Side chains at the interface of a minibinder and Immunity protein 50

A phenylalanine on a strand of Immunity protein 50, from Actinokineospora, is the landmark of the site considered here. The site also includes loops bearing glycine, proline and aliphatic side chains, along with an arginine and a glutamate. This protein is the target, and its partner is a helical minibinder of 72 residues. Every structure and every change in binding described here is a computed prediction, with no experimental observation behind it.

Target sequence: MSTTQITAAEAAALLSARALPETRIHPSARNTQDHTFTFMGAFRIEATISTDDGVSALITAYAVGVRLFQYTVDQANPTMRAAGSIAGFKLAMEADLVSDPSRLVFEGEGCVPIEGCQQLHHVLPVD

Starting binder sequence: QSLKEMMEEYRNKGFSSREEYVELFLMILKDLGVSDEEVQIVKDKSPNITDVELELIKSFIKRYVDLAYANQ

Structure prediction before any mutation:
């Protein structure tokens, strides 16, 4: 992972090339867990983890109330990444579903106005 | 109402409504050079923000205001 800033144009290009990721979590899934974490006091990441039919997770990222992107990881597609920006807040984030033990690993970079950019690394356990 | 006046009101007595926080946040974004189009997107999404999102906005406002007054 490197410390790279994403311009509004780069984020827009990524969003155009990747429409909202197709969700792999069915609305009626059971045994789901909701996790939330924040980053840089500006980004909120939600993960809805399902274990009904193998492990899958719906990942949604927001900057100060605005949804930037959403994607799903599962055992068939265990790595997904996206980037988005709004109003000078920029986030690029990869999520990896890793086994033994099952966990979600998040890596990326966020940038906020005035304060600049920081690397993101976060791990959510999957029960 | 100017950004300076809004910041003074915030500092002196705080805000009691999410609308006041959102308004100051939008003024700060404009001061930072955010385009009118992006400011409008944030404004359009603001009526449906969650409590978590509001707390992030409040935190951003506090940091901006603290910086603005640290140089006095």
């Amino acid at each position: 992972m490197s410390t790279t800033q994403i311009t509004a144009a780069e984020a827009a290009a990524l969003l155009s090339a990747r429409a909202l990721p197709e969700t792999r979590i069915h609305p009626s899934a059971r045994n789901t867990q909701d996790h939330t974490f924040t980053f840089m006091g500006a980004f909120r990441i939600e993960a809805t983890i399902s274990t009904d039919d193998g492990v899958s997770a719906l990942i949604t990222a927001y900057a100060v109330g605005v949804r930037l992107f959403q994607y799903t990881v599962d055992q068939a597609n265990p790595t997904m990444r996206a980037a988005g920006s709004i109003a000078g807040f920029k986030l690029a984030m990869e999520a990896d579903l890793v086994s033994d033990p099952s966990r979600l690993v998040f890596e990326g970079e966020g940038c906020v106005p005035i304060e600049g950019c920081q690397q993101l690394h976060h791990v959510l356990p999957v029960d | 109402q100017s950004l300076k006046e809004m910041m003074e009101e915030y500092r002196n007595k705080g805000f009691s409504s999410r609308e006041e926080y959102v308004e100051l946040f939008l003024m700060i974004l404009k001061d930072l050079g955010v385009s009118d189009e992006e400011v409008q997107i944030v404004k359009d999404k603001s009526p449906n923000i969650t409590d978590v999102e509001l707390e992030l906005i409040k935190s951003f406002i506090k940091r901006y205001v603290d910086l603005a007054y640290a140089n006095q």

In the starting model, binder helix 2 sets Phe25 against the target's Val64 and Phe89. Helix 3 meets target Val66, Ile86 and Ala87, while helix 4 stretches from target Arg44 past Phe89 to the loop holding Pro113, Ile114 and Glu115. Each step mutates the current lead, the best binder so far, and is judged against it.

The first step, leucine 29 to phenylalanine, sends predicted binding sharply down. Leu29, in helix 2, rests against target Ala87. The variant cannot be placed on the target with confidence, so there are no new contacts to interpret, although the ring may be too bulky for this spot. The starting design remains the current lead.

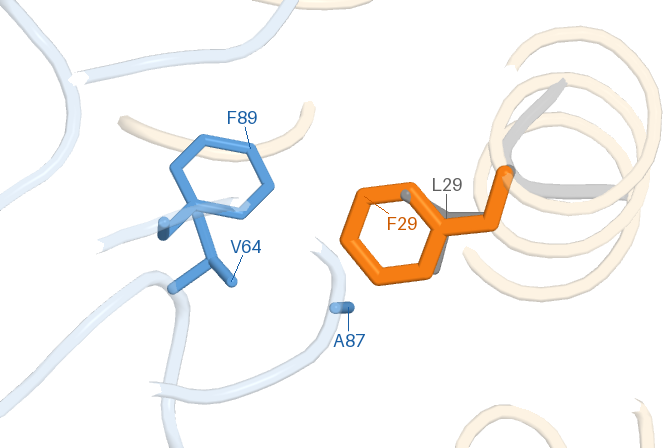
Leucine 29 to phenylalanine, overlaid on the earlier pose near target Val64, Ala87 and Phe89, with the old side chain gray, the new one orange and target residues blue. Dashes in these pictures mark polar contacts in a single prediction; the discussion ignores those that don't recur across predictions.

Phenylalanine 60 to methionine reads as a large gain for predicted binding. From helix 4, Phe60 touches target Phe89 and Pro113, and methionine keeps both while reaching Glu115. Binder Ser59 gains a hydrogen bond to that glutamate, Val52 meets target Gly41, and Leu29 moves from target Ala87 to Pro113. A flexible thioether plausibly lets the helix settle where, with these neighbors, a rigid ring does not. The variant becomes the current lead.

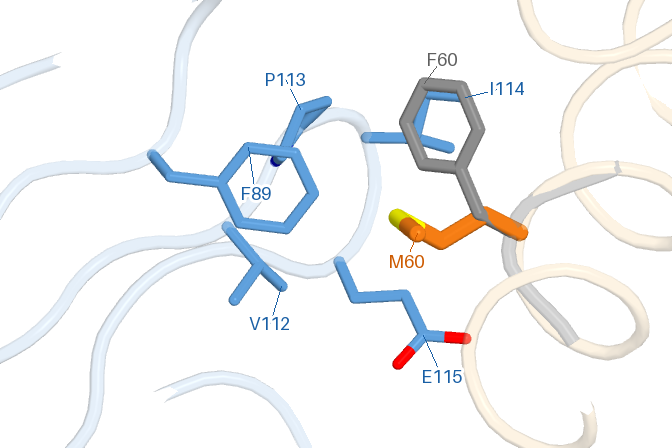
Phenylalanine 60 to methionine, overlaid on the new pose, with target Phe89, Pro113 and Glu115.

Two mutations come together, lysine 45 to valine and tyrosine 64 to leucine, and the computed outcome is essentially no change. Position 45, in helix 3, still lies against target Gly65 and Val66, and position 64, in helix 4, against Ile114. The pose shifts, bringing in a salt bridge from binder Glu53 to target Arg44 but removing the Ser59 hydrogen bond, among other exchanges that may cancel. Neither mutation is kept.

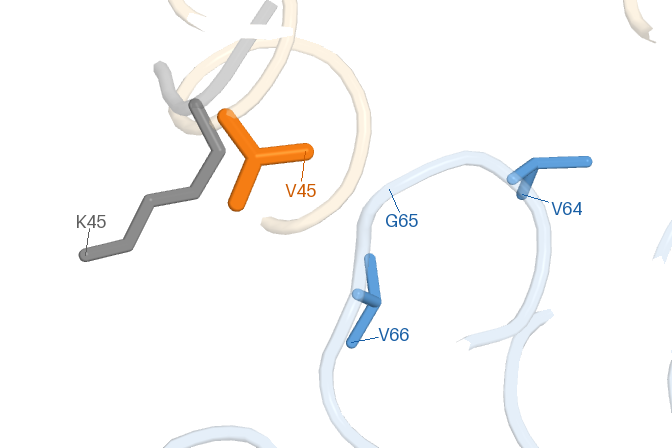
Lysine 45 to valine, overlaid on the new pose, with target Val64, Gly65 and Val66.

Glutamate 38 to aspartate yields a binder expected to grip the target less firmly than the current lead. Either acid, projecting from helix 3, touches target Ile86 and Ala87 and hydrogen-bonds to the Ala87 backbone, so the contacts do not explain the loss. Aspartate is one methylene shorter and may make the same bond with poorer geometry. Glu38 stays.

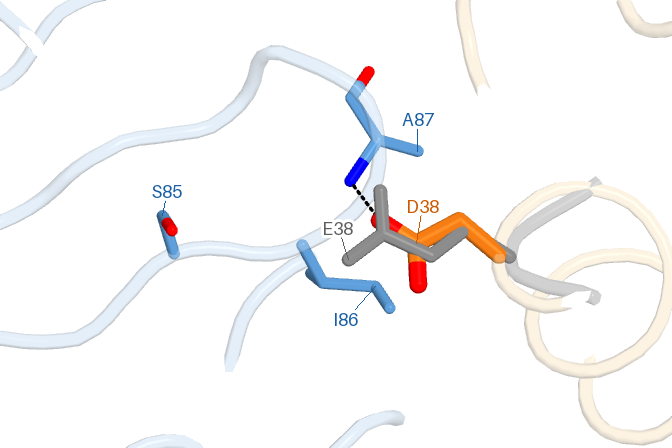
Glutamate 38 to aspartate, with target Ser85, Ile86 and Ala87.

With lysine 45 to asparagine and arginine 63 to lysine, the modelled complex is much tighter than that of the current lead. Asn45 keeps target Val66 but leaves Gly65, which binder Asn48 takes up. In helix 4, Lys63 keeps target Ile114 but leaves Glu115, Met60 trades Glu115 for Ile114, and the Ser59 hydrogen bond disappears. Smaller side chains may seat both helices better, but neither mutation can be credited alone. Both are carried forward.

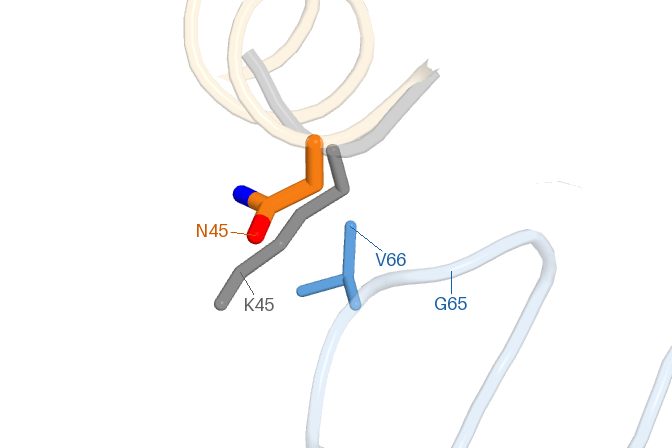
Lysine 45 to asparagine, overlaid on the new pose, with target Gly65 and Val66.

Glutamate 53 to aspartate is predicted to come out about level with the current lead. Glu53, in helix 4, touches target Ala42, whereas Asp53 forms a salt bridge with Arg44 and meets Val64 and Gly65. Contacts nearby are reshuffled, with binder Ile41 losing target Val66 and binder Ile49 losing target Val64. Such losses may offset the new ion pair, and the mutation is set aside.

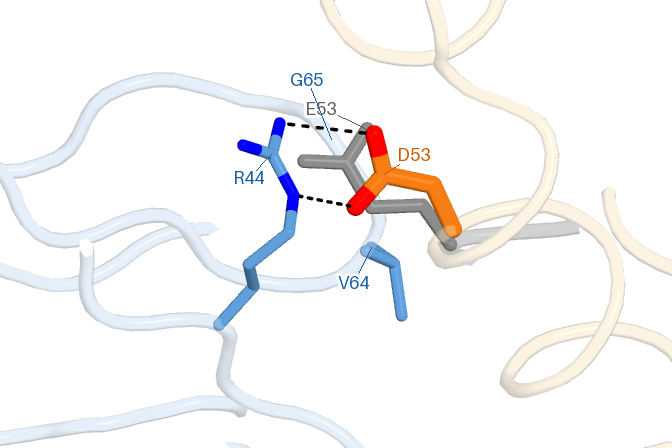
Glutamate 53 to aspartate, overlaid on the new pose, with target Arg44, Val64 and Gly65.

On changing isoleucine 41 to arginine and asparagine 48 to aspartate, predicted binding goes down. Both positions lie in helix 3. Ile41 spans target Val66 and Ile86, but arginine retains only Ile86, and Asp48 merely grazes the Gly65 that asparagine rests against. Charged groups seem ill suited to this uncharged surface, though the step cannot apportion the loss. The current lead stands.

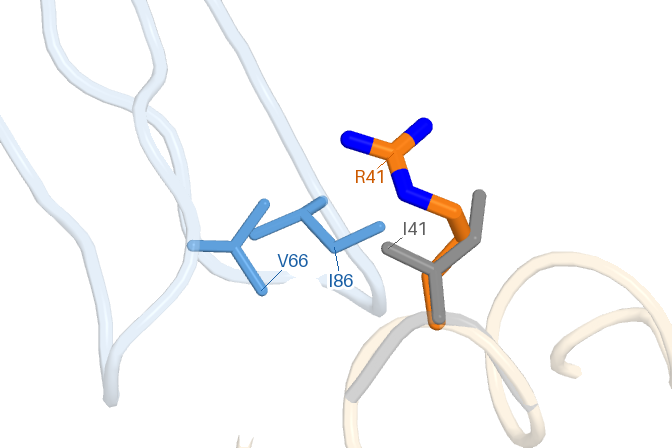
Isoleucine 41 to arginine, with target Val66 and Ile86.

Isoleucine 41 to valine appears to be a non-event for computed binding. Valine still bridges target Val66 and Ile86, although binder Met60 slips away from target Ile114. A smaller branched hydrocarbon seems sufficient here, but it offers no advantage, and Ile41 is retained.

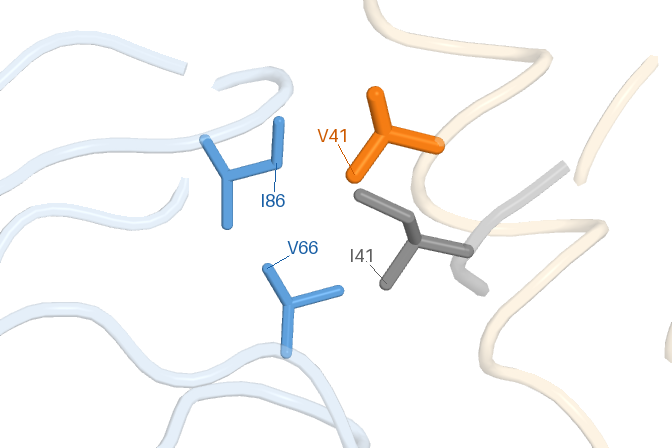
Isoleucine 41 to valine, with target Val66 and Ile86.

The next step changes methionine 60 to phenylalanine, and the predicted outcome is a steep decline. Met60 touches target Phe89, Pro113 and Ile114, while the ring keeps only the two loop residues. Binder Glu53 and Leu56 both lose target Ala42, suggesting that the ring disturbs the seating of helix 4 well beyond its own position. Methionine stays.

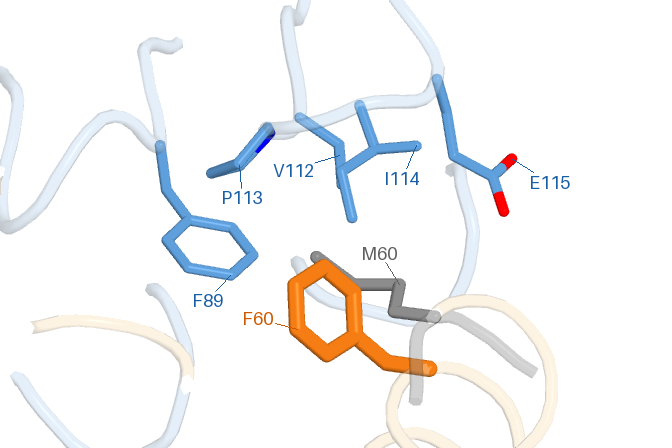
Methionine 60 to phenylalanine, with target Phe89, Pro113 and Ile114.

Leucine 56 to phenylalanine gives a binder modelled to hold the target more firmly. Leu56, in helix 4, covers target Gly41 and Ala42, and phenylalanine extends that coverage to Phe89 and Val112. Glycine and alanine probably leave room for a broad ring, which can then bury more nonpolar surface. Binder Met60 gives up Phe89 and Ile114, while Phe25, Val52 and Lys63 gain target Val64, Thr38 and Glu115, respectively. Phe56 joins the current lead.

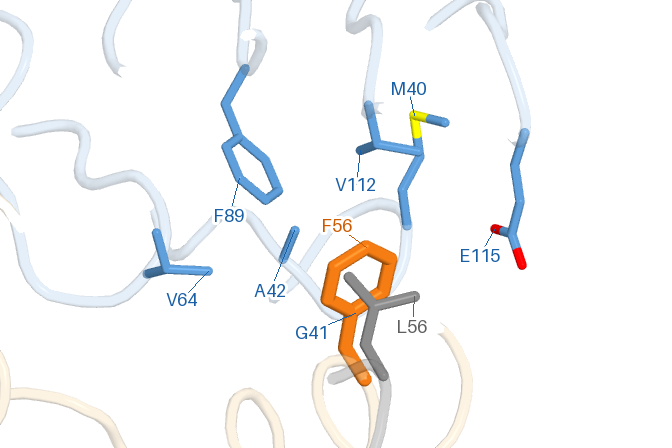
Leucine 56 to phenylalanine, with target Gly41, Ala42, Phe89 and Val112.

When methionine 60 to phenylalanine is made in this background, the complex is predicted to be about as tight as that of the current lead. Met60 now touches only target Pro113, and the ring adds Ile114. The same mutation is very costly beside Leu56, so its effect depends on position 56. A reasonable inference is that once binder Phe56 covers target Phe89, less depends on the fit at position 60. Met60 is retained.

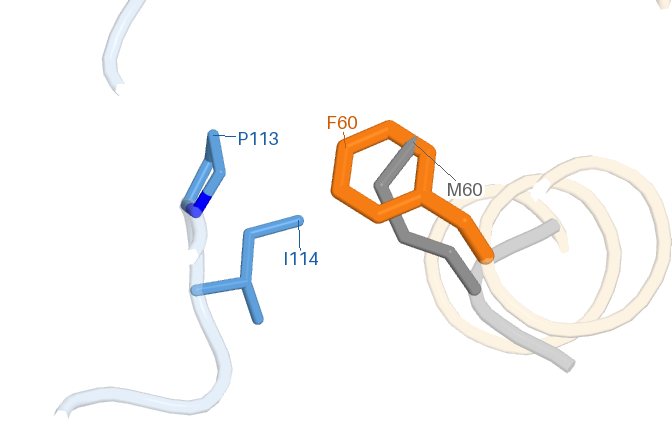
Methionine 60 to phenylalanine, with target Pro113 and Ile114.

Methionine 27 to alanine is expected to finish roughly even with the current lead. Neither side chain at this helix 2 position makes lasting contact with the target, which probably explains the indifference. The mutation is not adopted.

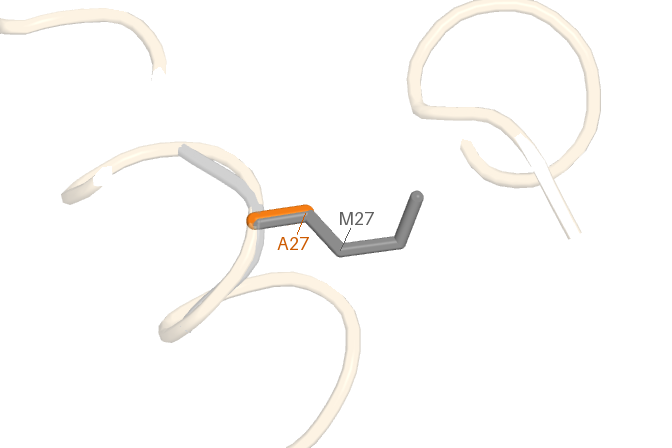
Methionine 27 to alanine, overlaid on the new pose, with no target residue near enough to draw.

With glutamate 53 to serine and phenylalanine 56 to isoleucine, computed binding falls. Serine exchanges the contact with target Ala42 and a salt bridge to Arg44 for a hydrogen bond to the Gly41 backbone. Ile56 touches target Met40 and Gly41 but misses Ala42, Phe89 and Val112, and binder Met60 takes up the latter two. Losing the ring's reach is a plausible cause, although the lost salt bridge may also count. Both mutations are dropped.

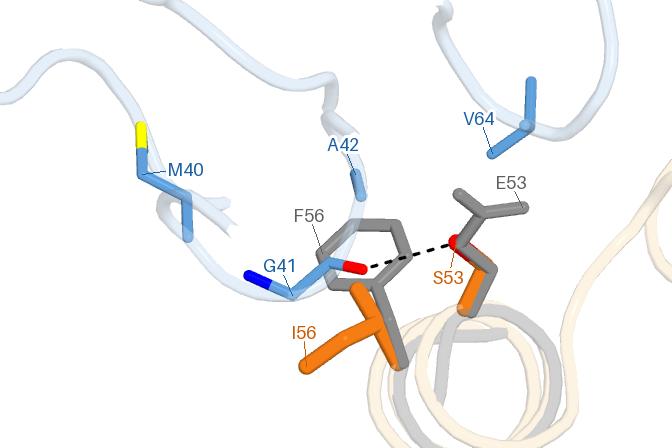
Phenylalanine 56 to isoleucine and glutamate 53 to serine, overlaid on the new pose, with target Met40, Gly41, Ala42 and Val64.

Lysine 63 to arginine, paired with leucine 67 to histidine, looks neutral for predicted binding. Either base at position 63 lies along target Ile114 and forms a salt bridge with Glu115. Farther along helix 4, Leu67 only brushes Ile114, and histidine finds no stable partner. The charge pairing seems to accept both bases in this background, and the current lead is unchanged.

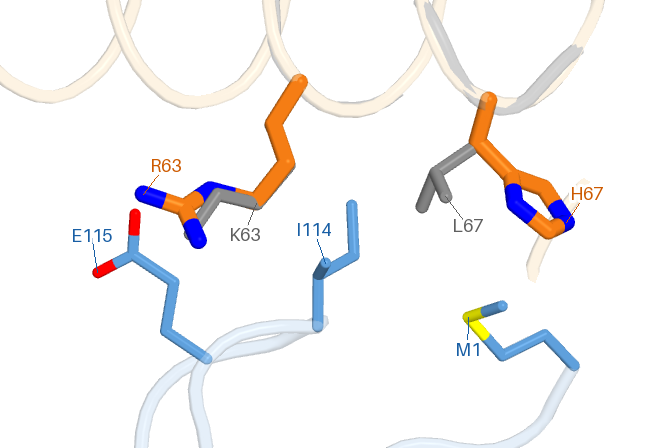
Lysine 63 to arginine and leucine 67 to histidine, with target Met1, Ile114 and Glu115.

Another step takes phenylalanine 25 to valine, and the modelled result is no appreciable change. The ring touches target Val64 and Phe89, whereas valine has no persistent contact, and binder Leu29 picks up target Pro113. The ring's contacts may be dispensable because binder Phe56 also covers Phe89. Phe25 remains in place.

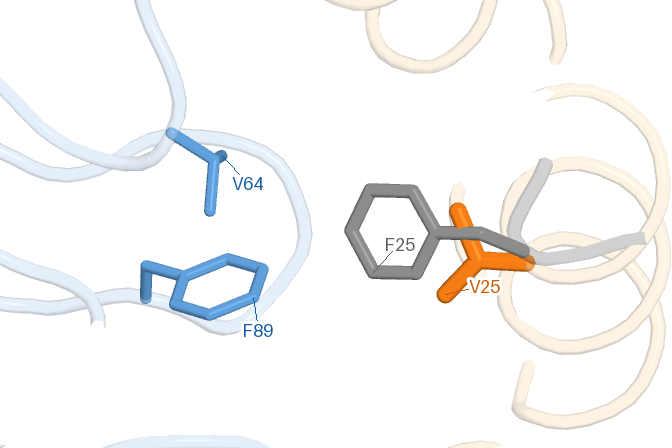
Phenylalanine 25 to valine, with target Val64 and Phe89.

Leucine 29 to phenylalanine together with leucine 32 to phenylalanine produces a binder with a weaker predicted grip. Leu29 only skims target Ala87, Phe89 and Pro113, while Phe29 presses against the first two. Position 32, also in helix 2, meets target Ile114 either way. These contacts do not account for the decline. Crowding at position 29 would agree with the first step, but Phe32 may contribute. Both leucines stay.

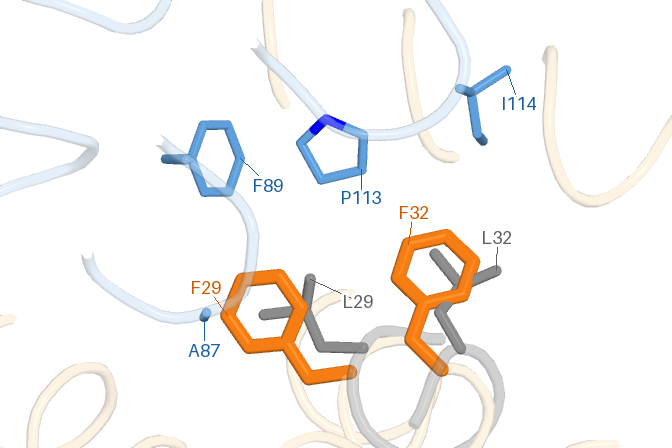
Leucine 29 to phenylalanine and leucine 32 to phenylalanine, with target Ala87, Phe89, Pro113 and Ile114.

The complex carrying valine 52 to leucine is computed to hold together about as tightly as the current lead's. Both side chains touch target Thr38 from helix 4, and binder Glu53 loses its contact with target Ala42. The extra carbon finds no new partner, and Val52 is kept.

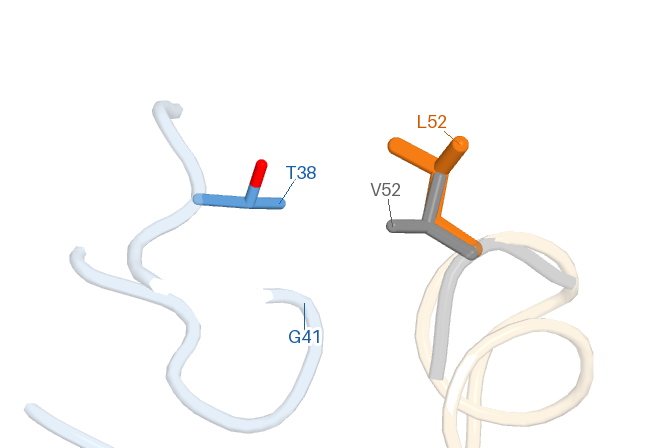
Valine 52 to leucine, with target Thr38 and Gly41.

The best design overall therefore carries lysine 45 to asparagine, leucine 56 to phenylalanine, phenylalanine 60 to methionine and arginine 63 to lysine. It is predicted to bind far better than the start, and its interface is modelled with confidence.

Final binder sequence: QSLKEMMEEYRNKGFSSREEYVELFLMILKDLGVSDEEVQIVKDNSPNITDVELEFIKSMIKKYVDLAYANQ

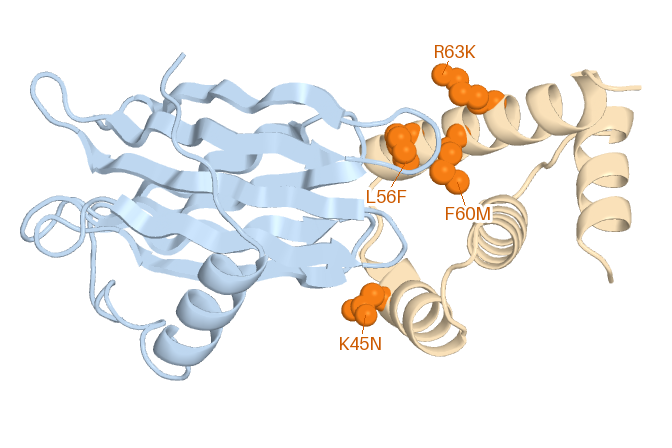
The whole final complex, with the target pale blue, the binder pale orange and the side chains that differ from the start as orange spheres.

The predictions favor a binder whose helix 4 fits the nonpolar surface around target Phe89. Binder position 56 does best with an aromatic ring reaching from target Gly41 and Ala42 to Phe89 and Val112. Position 60 favors flexible methionine against target Pro113, with phenylalanine matching it only when Phe56 is present. On either side, binder Glu53 and a base at 63 pair with target Arg44 and Glu115, although gaining a salt bridge does not guarantee better predicted binding.

Along helix 3, the models favor glutamate over aspartate at 38 for the target's Ala87 backbone, and a branched hydrocarbon at 41 across target Val66 and Ile86. Asn45 is favored as part of a pair with Lys63. Binder positions 25, 27 and 52 tolerate the replacements tried. The predictions argue against phenylalanine at 29, phenylalanine at 60 alongside Leu56, the charged combination of Arg41 and Asp48, and giving up the ring at 56 together with the acid at 53.